The target is the bacterial hydrogenase maturation factor HypA.

Target sequence: MHEGAIIHSIFETAKTIKEKENLKEISKIKIIVGQMHQVVEEIMFMYFDFMKKEYEGFENSELKIENINIKILCNHCGKTSEINEPVFVCPHCGSMETEIIAGNELHIASLEGMQNS

Starting binder: VNVEDVEFDPDRPEVVALRAVRGGPVTLTFAVPPGWTIDEDDDAEREPLPDGRALYRYRARRLQ

Backbone model:
């Protein structure tokens, strides 16, 4: 499942960072997800709540999601456009010669946790 | 210093993290430029700051 694979990758990355930073418990994970990924937030939260039980120190963590809109640059007319769907046609001139310049983000923006003391 | 204040150098692509608060709750905040992500297999370079925080520099890799 698309959302499940994303959440799994988030936990693996967060686990690595937690270990390297010598943190004991993680209370919050914030991620940035570009609209290119077309995630359903409810499914993301469902997988997060299920999977956090499998990661030591994440059992009481919560997920925050920030969405980023898709922006394209048209190589024909030179204009940039924000679009709501991954349909890569320039709304100004109709060209399909477009590049994605925003909306493909998928990463951890922040982690919050308790230090081993 | 905030992660937003650290300029991205495309000749040395790095993801910057700011580790704040020592001895209690710790927040790591990541500044990831568009089109890039953390290369989590690399060790981060650590720079202590005068106020007790630390700046971490991870390698970045392109998403493409």
């Amino acid at each position: 499942m698309h959302e499940g694979a994303i959440i799994h990758s988030i936990f693996e990355t967060a686990k690595t960072i937690k270990e390297k930073e010598n943190l004991k418990e993680i209370s919050k994970i914030k991620i940035i997800v570009g609209q290119m990924h077309q995630v359903v937030e409810e499914i993301m939260f469902m997988y997060f709540d299920f999977m956090k039980k499998e990661y030591e120190g994440f059992e009481n963590s919560e997920l925050k999601i920030e969405n980023i809109n898709i922006k394209i640059l048209c190589n024909h007319c030179g204009k940039t456009s924000e679009i709501n769907e991954p349909v890569f046609v320039c709304p100004h001139c109709g060209s399909m010669e477009t590049e994605i310049i925003a909306g493909n983000e998928l990463h951890i923006a922040s982690l919050e946790g308790m230090q081993n003391s | 210093v905030n992660v937003e204040d650290v300029e991205f150098d495309p000749d040395r692509p790095e993801v910057v993290a700011l580790r704040a608060v020592r001895g209690g709750p710790v927040t790591l905040t990541f500044a990831v430029p568009p089109g890039w992500t953390i290369d989590e297999d690399d060790d981060a370079e650590r720079e202590p700051l005068p106020d007790g925080r630390a700046l971490y520099r991870y390698r970045a890799r392109r998403l493409q």

All structures and outcomes here are computed by a structural model, so they are likely but unmeasured.

What does V32L, in the binder's third strand, do to the starting baseline?

Prediction: The effect is neutral. Leucine rests against target H107 just as valine does, and a few new contacts elsewhere bring no net benefit. Valine stays.

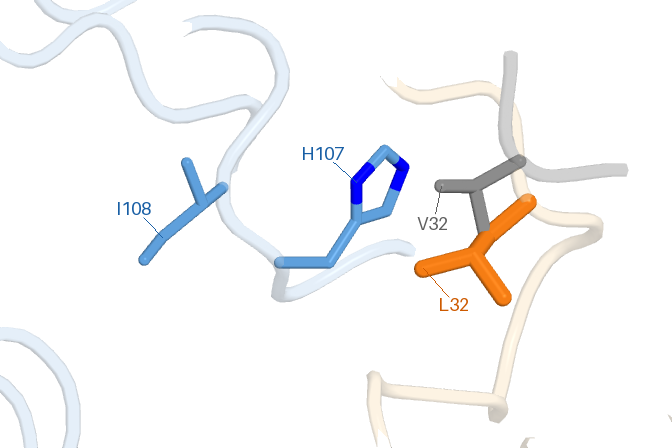
V32L beside target H107 and I108, with the old side chain gray, the new one orange and target residues blue. Dashes in these pictures mark polar contacts in a single prediction; the discussion ignores those that don't recur across predictions.

How does the loop substitution D41N fare?

Prediction: It ranks about the same and is not kept. Both side chains only graze target K20, so the negative charge probably contributes little.

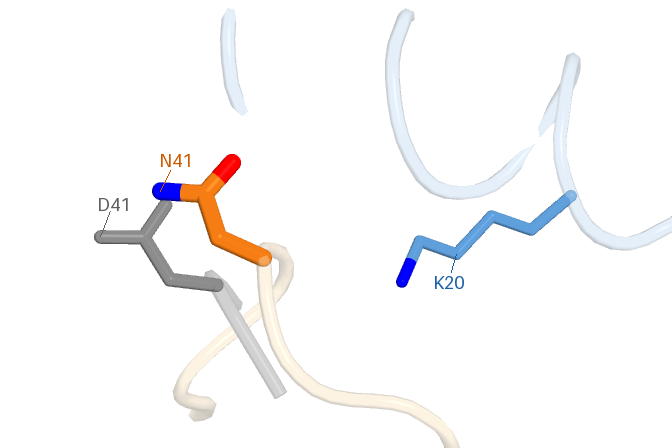
D41N near target K20.

What follows from F30D, in a binder loop?

Prediction: The candidate ranks worse. F30 lies against target I17, I108 and A109 and shares a backbone hydrogen bond with A109. With aspartate, the binder cannot be placed reliably, plausibly because a small charged group suits this hydrophobic patch poorly.

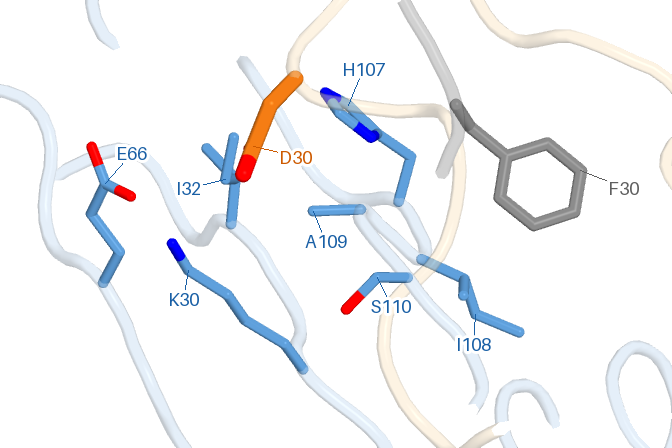
F30D laid onto the baseline's pose, with target residues including H107, I108, A109 and S110.

Does A31R, at the next loop position, change the ranking?

Prediction: It is expected to help and becomes the baseline. Neither residue holds a steady target contact, so the cause is unclear. The benefit may be indirect, since binder P25, F30 and I38 gain packing against target E112, L111 and I17, respectively.

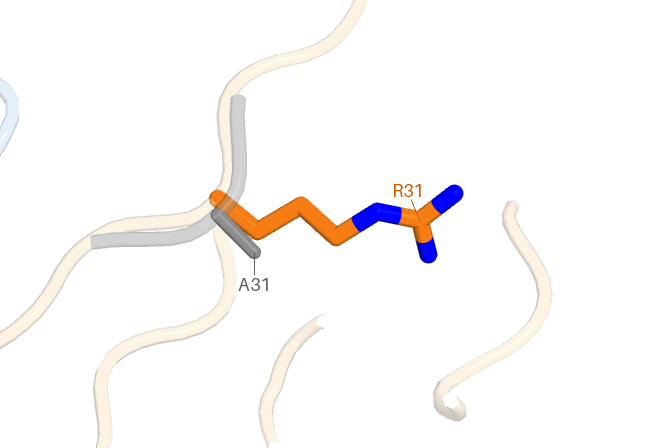
A31R, with no target residue near enough to draw.

What happens when R19D reverses a charge in the first strand?

Prediction: This is a predicted loss. R19 forms a salt bridge with target E21, whereas the aspartate candidate has no dependable placement. Replacing attraction with repulsion may contribute.

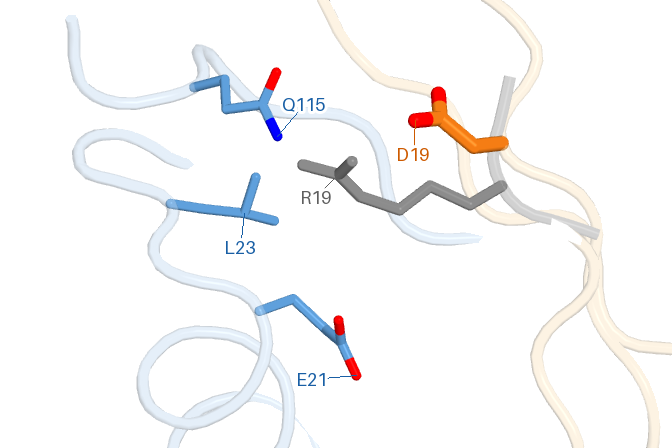
R19D with target E21, L23 and Q115.

How does D43N, which removes a loop charge, compare?

Prediction: It ranks level with the baseline, which stands. The salt bridge to target K20 fades to a glancing contact, suggesting that this pairing adds little.

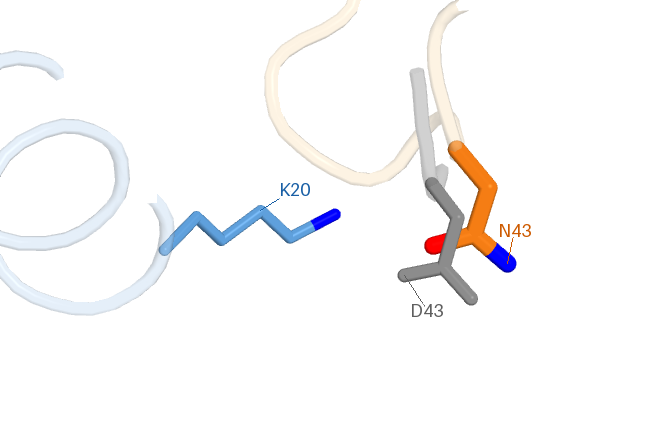
D43N beside target K20.

What is the effect of T29I in the second strand?

Prediction: The predicted effect is negative. Isoleucine replaces a hydroxyl group with hydrocarbon, but both residues merely brush target A109 and S110. The contacts do not explain the loss.

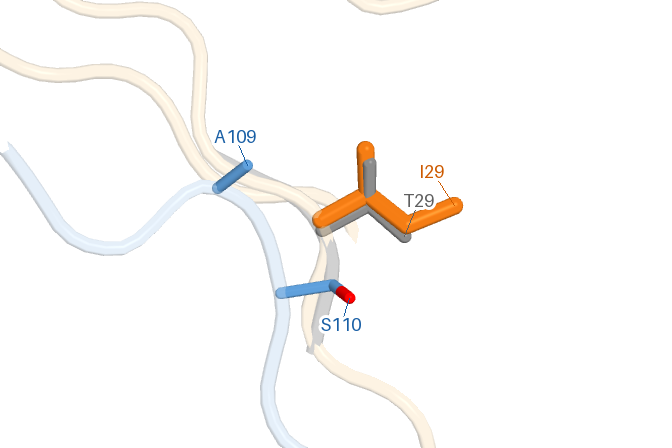
T29I near target A109 and S110.

What comes of placing an aromatic ring in a loop with D41F?

Prediction: No real change is expected, and aspartate stays. A backbone hydrogen bond to target K20 gives way to packing against T13, T16, I17 and K20. Some contacts appear elsewhere, but binder F30 loses target S110 and L111, and binder I38 loses target I17, so the changes may cancel.

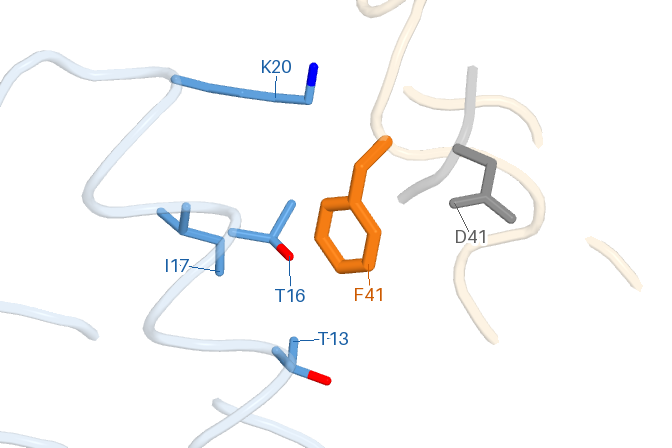
D41F with target T13, T16, I17 and K20, the old binder laid onto the new pose.

Where does P34I, in the third strand, rank?

Prediction: It ranks far better and becomes the baseline. Proline makes no lasting target contact, while isoleucine nestles against target I6, I10 and L106 and forms a backbone hydrogen bond with L106. The binder shifts: its V32 leaves target H107 and pairs with the backbone of I108, its R31 meets H107, and its E40 leaves target T13. Isoleucine offers a branched hydrophobic side chain and the backbone NH that proline lacks, which probably lets it cover the patch and extend the strand pairing.

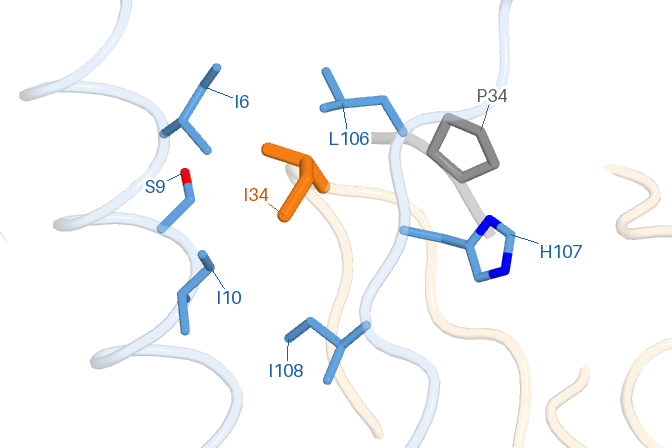
P34I with target I6, S9, I10 and L106 to I108, the old binder laid onto the new pose.

Does lengthening a second-strand side chain with V26L matter?

Prediction: The ranking hardly moves, so valine remains. Leucine keeps the packing against target L23 and Q115 and the backbone bond to G113. It also reaches E21, apparently to little effect.

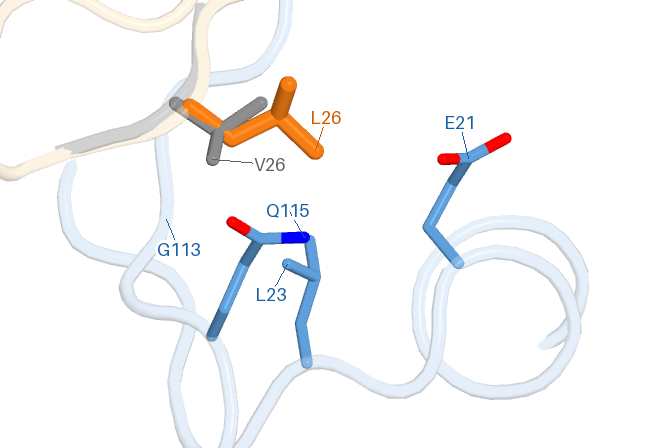
V26L among target E21, L23, G113 and Q115.

How does R19S, a small polar substitution in the first strand, fare?

Prediction: The predicted loss is large. In this baseline R19 only skims target E21 and Q115, and serine makes no steady contact. Such light contacts hardly account for the drop, though longer-range attraction to E21 might matter.

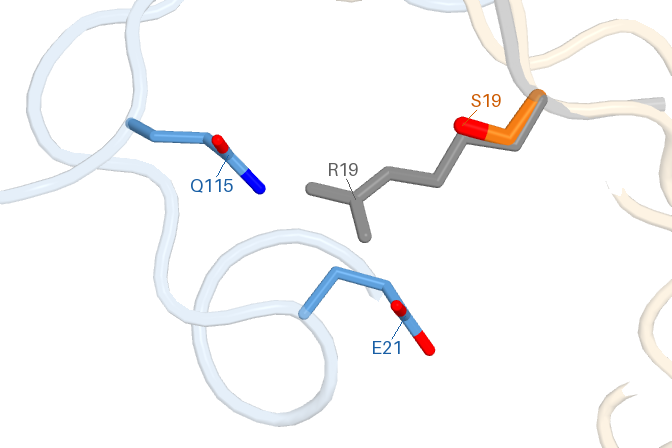
R19S near target E21 and Q115.

What does E40W do in its loop?

Prediction: It is predicted to impair binding. Glutamate lies against target T16, while tryptophan spreads over T16, I17, E19 and K20. Binder D42 loses its backbone hydrogen bond to target K20, so the bulky ring may disturb the loop's fit along the helix.

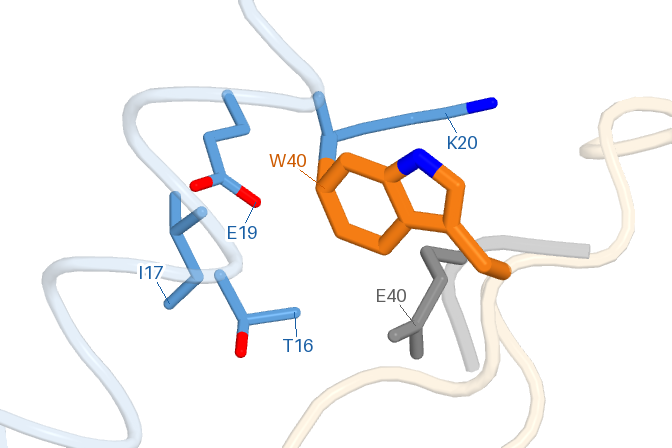
E40W with target T16, I17, E19 and K20.

What about L63F, near the binder's C-terminus?

Prediction: The candidate ranks far worse. Phenylalanine retains leucine's contacts with target S9 and E12 and adds T13. A rigid ring may fit this polar helical surface poorly, but the contacts give no clear cause.

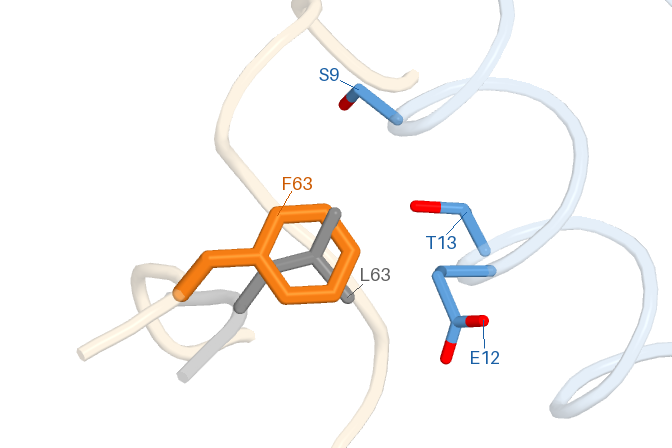
L63F beside target S9, E12 and T13.

What happens when L28V shortens a second-strand side chain?

Prediction: It is expected to hurt. Packing against target E21 and the backbone bond to L111 both survive, but binder V26 loses target Q115 and binder F30 loses its packing against target A109. Leucine may help seat its neighbors.

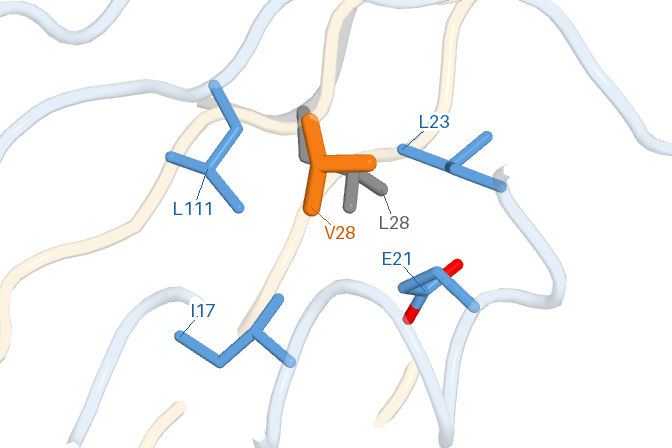
L28V among target I17, E21, L23 and L111.

How does R19M, with a long uncharged side chain, compare in the first strand?

Prediction: The predicted effect is strongly negative. Methionine grazes target E21 and Q115 as arginine does. Contacts shift elsewhere, with binder L28, F30 and E40 losing some packing while V32 and I34 gain some. Since aspartate, serine and methionine all rank below arginine, positive charge is probably what matters.

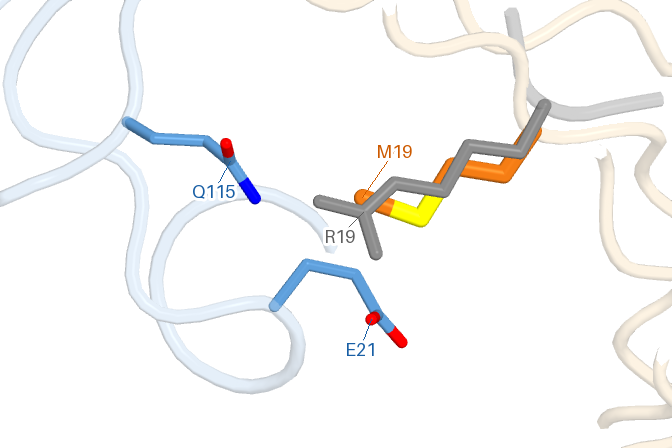
R19M with target E21 and Q115.

What comes of enlarging a loop's aromatic side chain with F30W?

Prediction: A large predicted loss follows. Tryptophan keeps the packing against target I17, I108, S110 and L111 and the backbone bond to A109, but its side chain no longer rests on A109. Binder I34 also loses target I10, suggesting that the larger ring disturbs the fit farther along the chain.

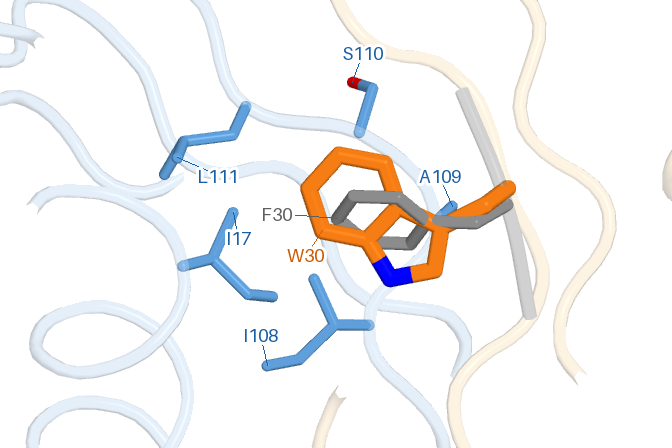
F30W among target I17, I108, A109, S110 and L111.

What is expected of P25R in the second strand?

Prediction: It gives a predicted gain and joins the baseline. Arginine preserves proline's packing against target E112 and M114, adding a salt bridge to E112 and a hydrogen bond to target S27. Binder G24 also gains a backbone bond with target Q115. Charge pairing and longer strand pairing may both contribute.

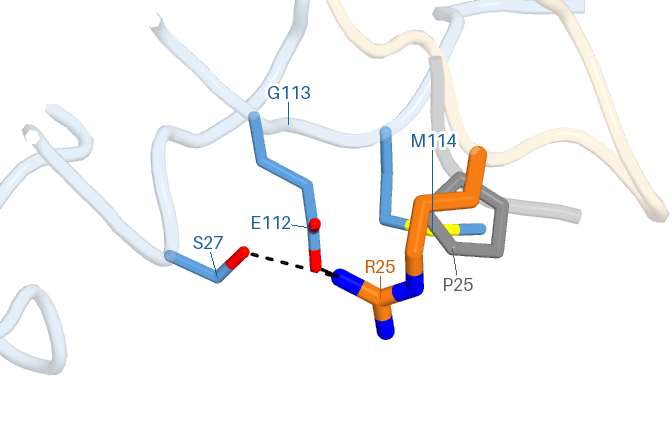
P25R with target S27, E112, G113 and M114.

Does trimming a loop side chain with E40A make a difference?

Prediction: The outcome is essentially unchanged, and glutamate stays. Alanine gives up packing against target T16 but keeps the backbone hydrogen bond to K20, suggesting that the glutamate side chain is dispensable.

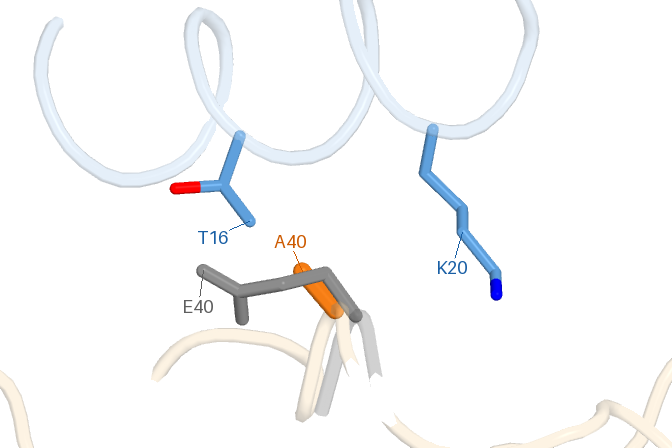
E40A near target T16 and K20.

How does Y56I, in the sixth strand, fare?

Prediction: It is predicted to improve binding and becomes the baseline. Tyrosine holds no steady target contact at this stage, and isoleucine only brushes target E21. Elsewhere, binder R46 gains a salt bridge to target E21 and binder I38 settles against target T16, while binder T37 loses a hydrogen bond to the backbone of target T13. The benefit may be indirect, with the smaller side chain leaving room for R46.

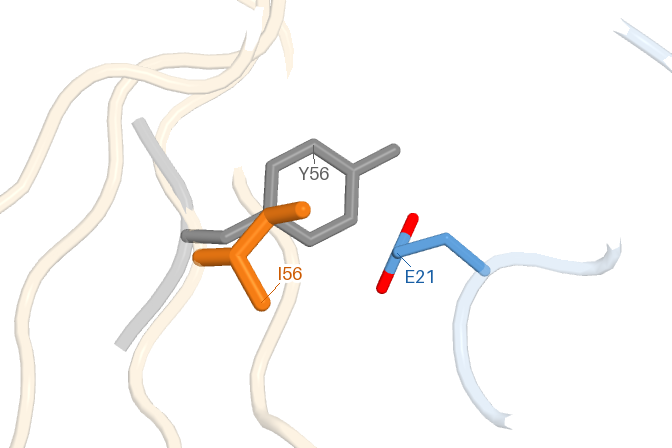
Y56I near target E21.

The best design overall carries A31R+P34I+P25R+Y56I. It ranks far better than the start, and its interface is predicted with confidence.

Final binder: VNVEDVEFDPDRPEVVALRAVRGGRVTLTFRVPIGWTIDEDDDAEREPLPDGRALIRYRARRLQ

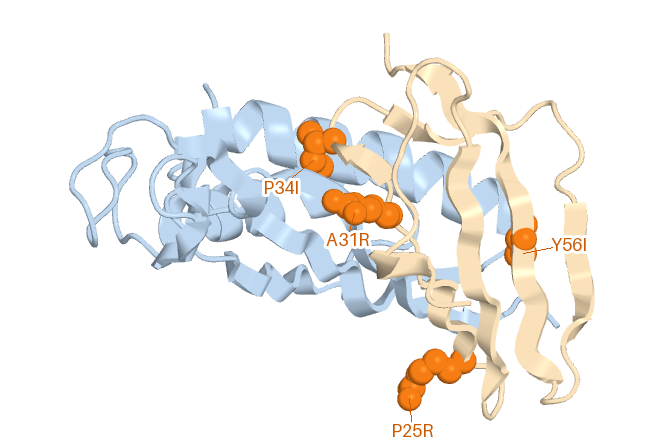
The final complex, with the target pale blue, the binder pale orange and the side chains that differ from the start as orange spheres.

The predictions favor a binder that pairs its backbone with the target strand from L106 to Q115, here through binder positions 24, 26, 28, 30, 32 and 34. Along this stretch they favor hydrophobic side chains of fitting size: isoleucine at 34 against target I6, I10 and L106, phenylalanine at 30 against target I17 and I108, leucine at 28, and valine or leucine at 26. Arginine is preferred at binder positions 19 and 25, facing target E21 and E112, respectively. Arginine at 31 and isoleucine at 56 are also favored, perhaps for indirect reasons.

The binder's acidic side chains at 40, 41 and 43 each appear dispensable. The predictions argue against proline at 25 or 34 in the paired stretch, losing the positive charge at 19, valine at 28, isoleucine at 29, aspartate or tryptophan at 30, tryptophan at 40 and phenylalanine at 63.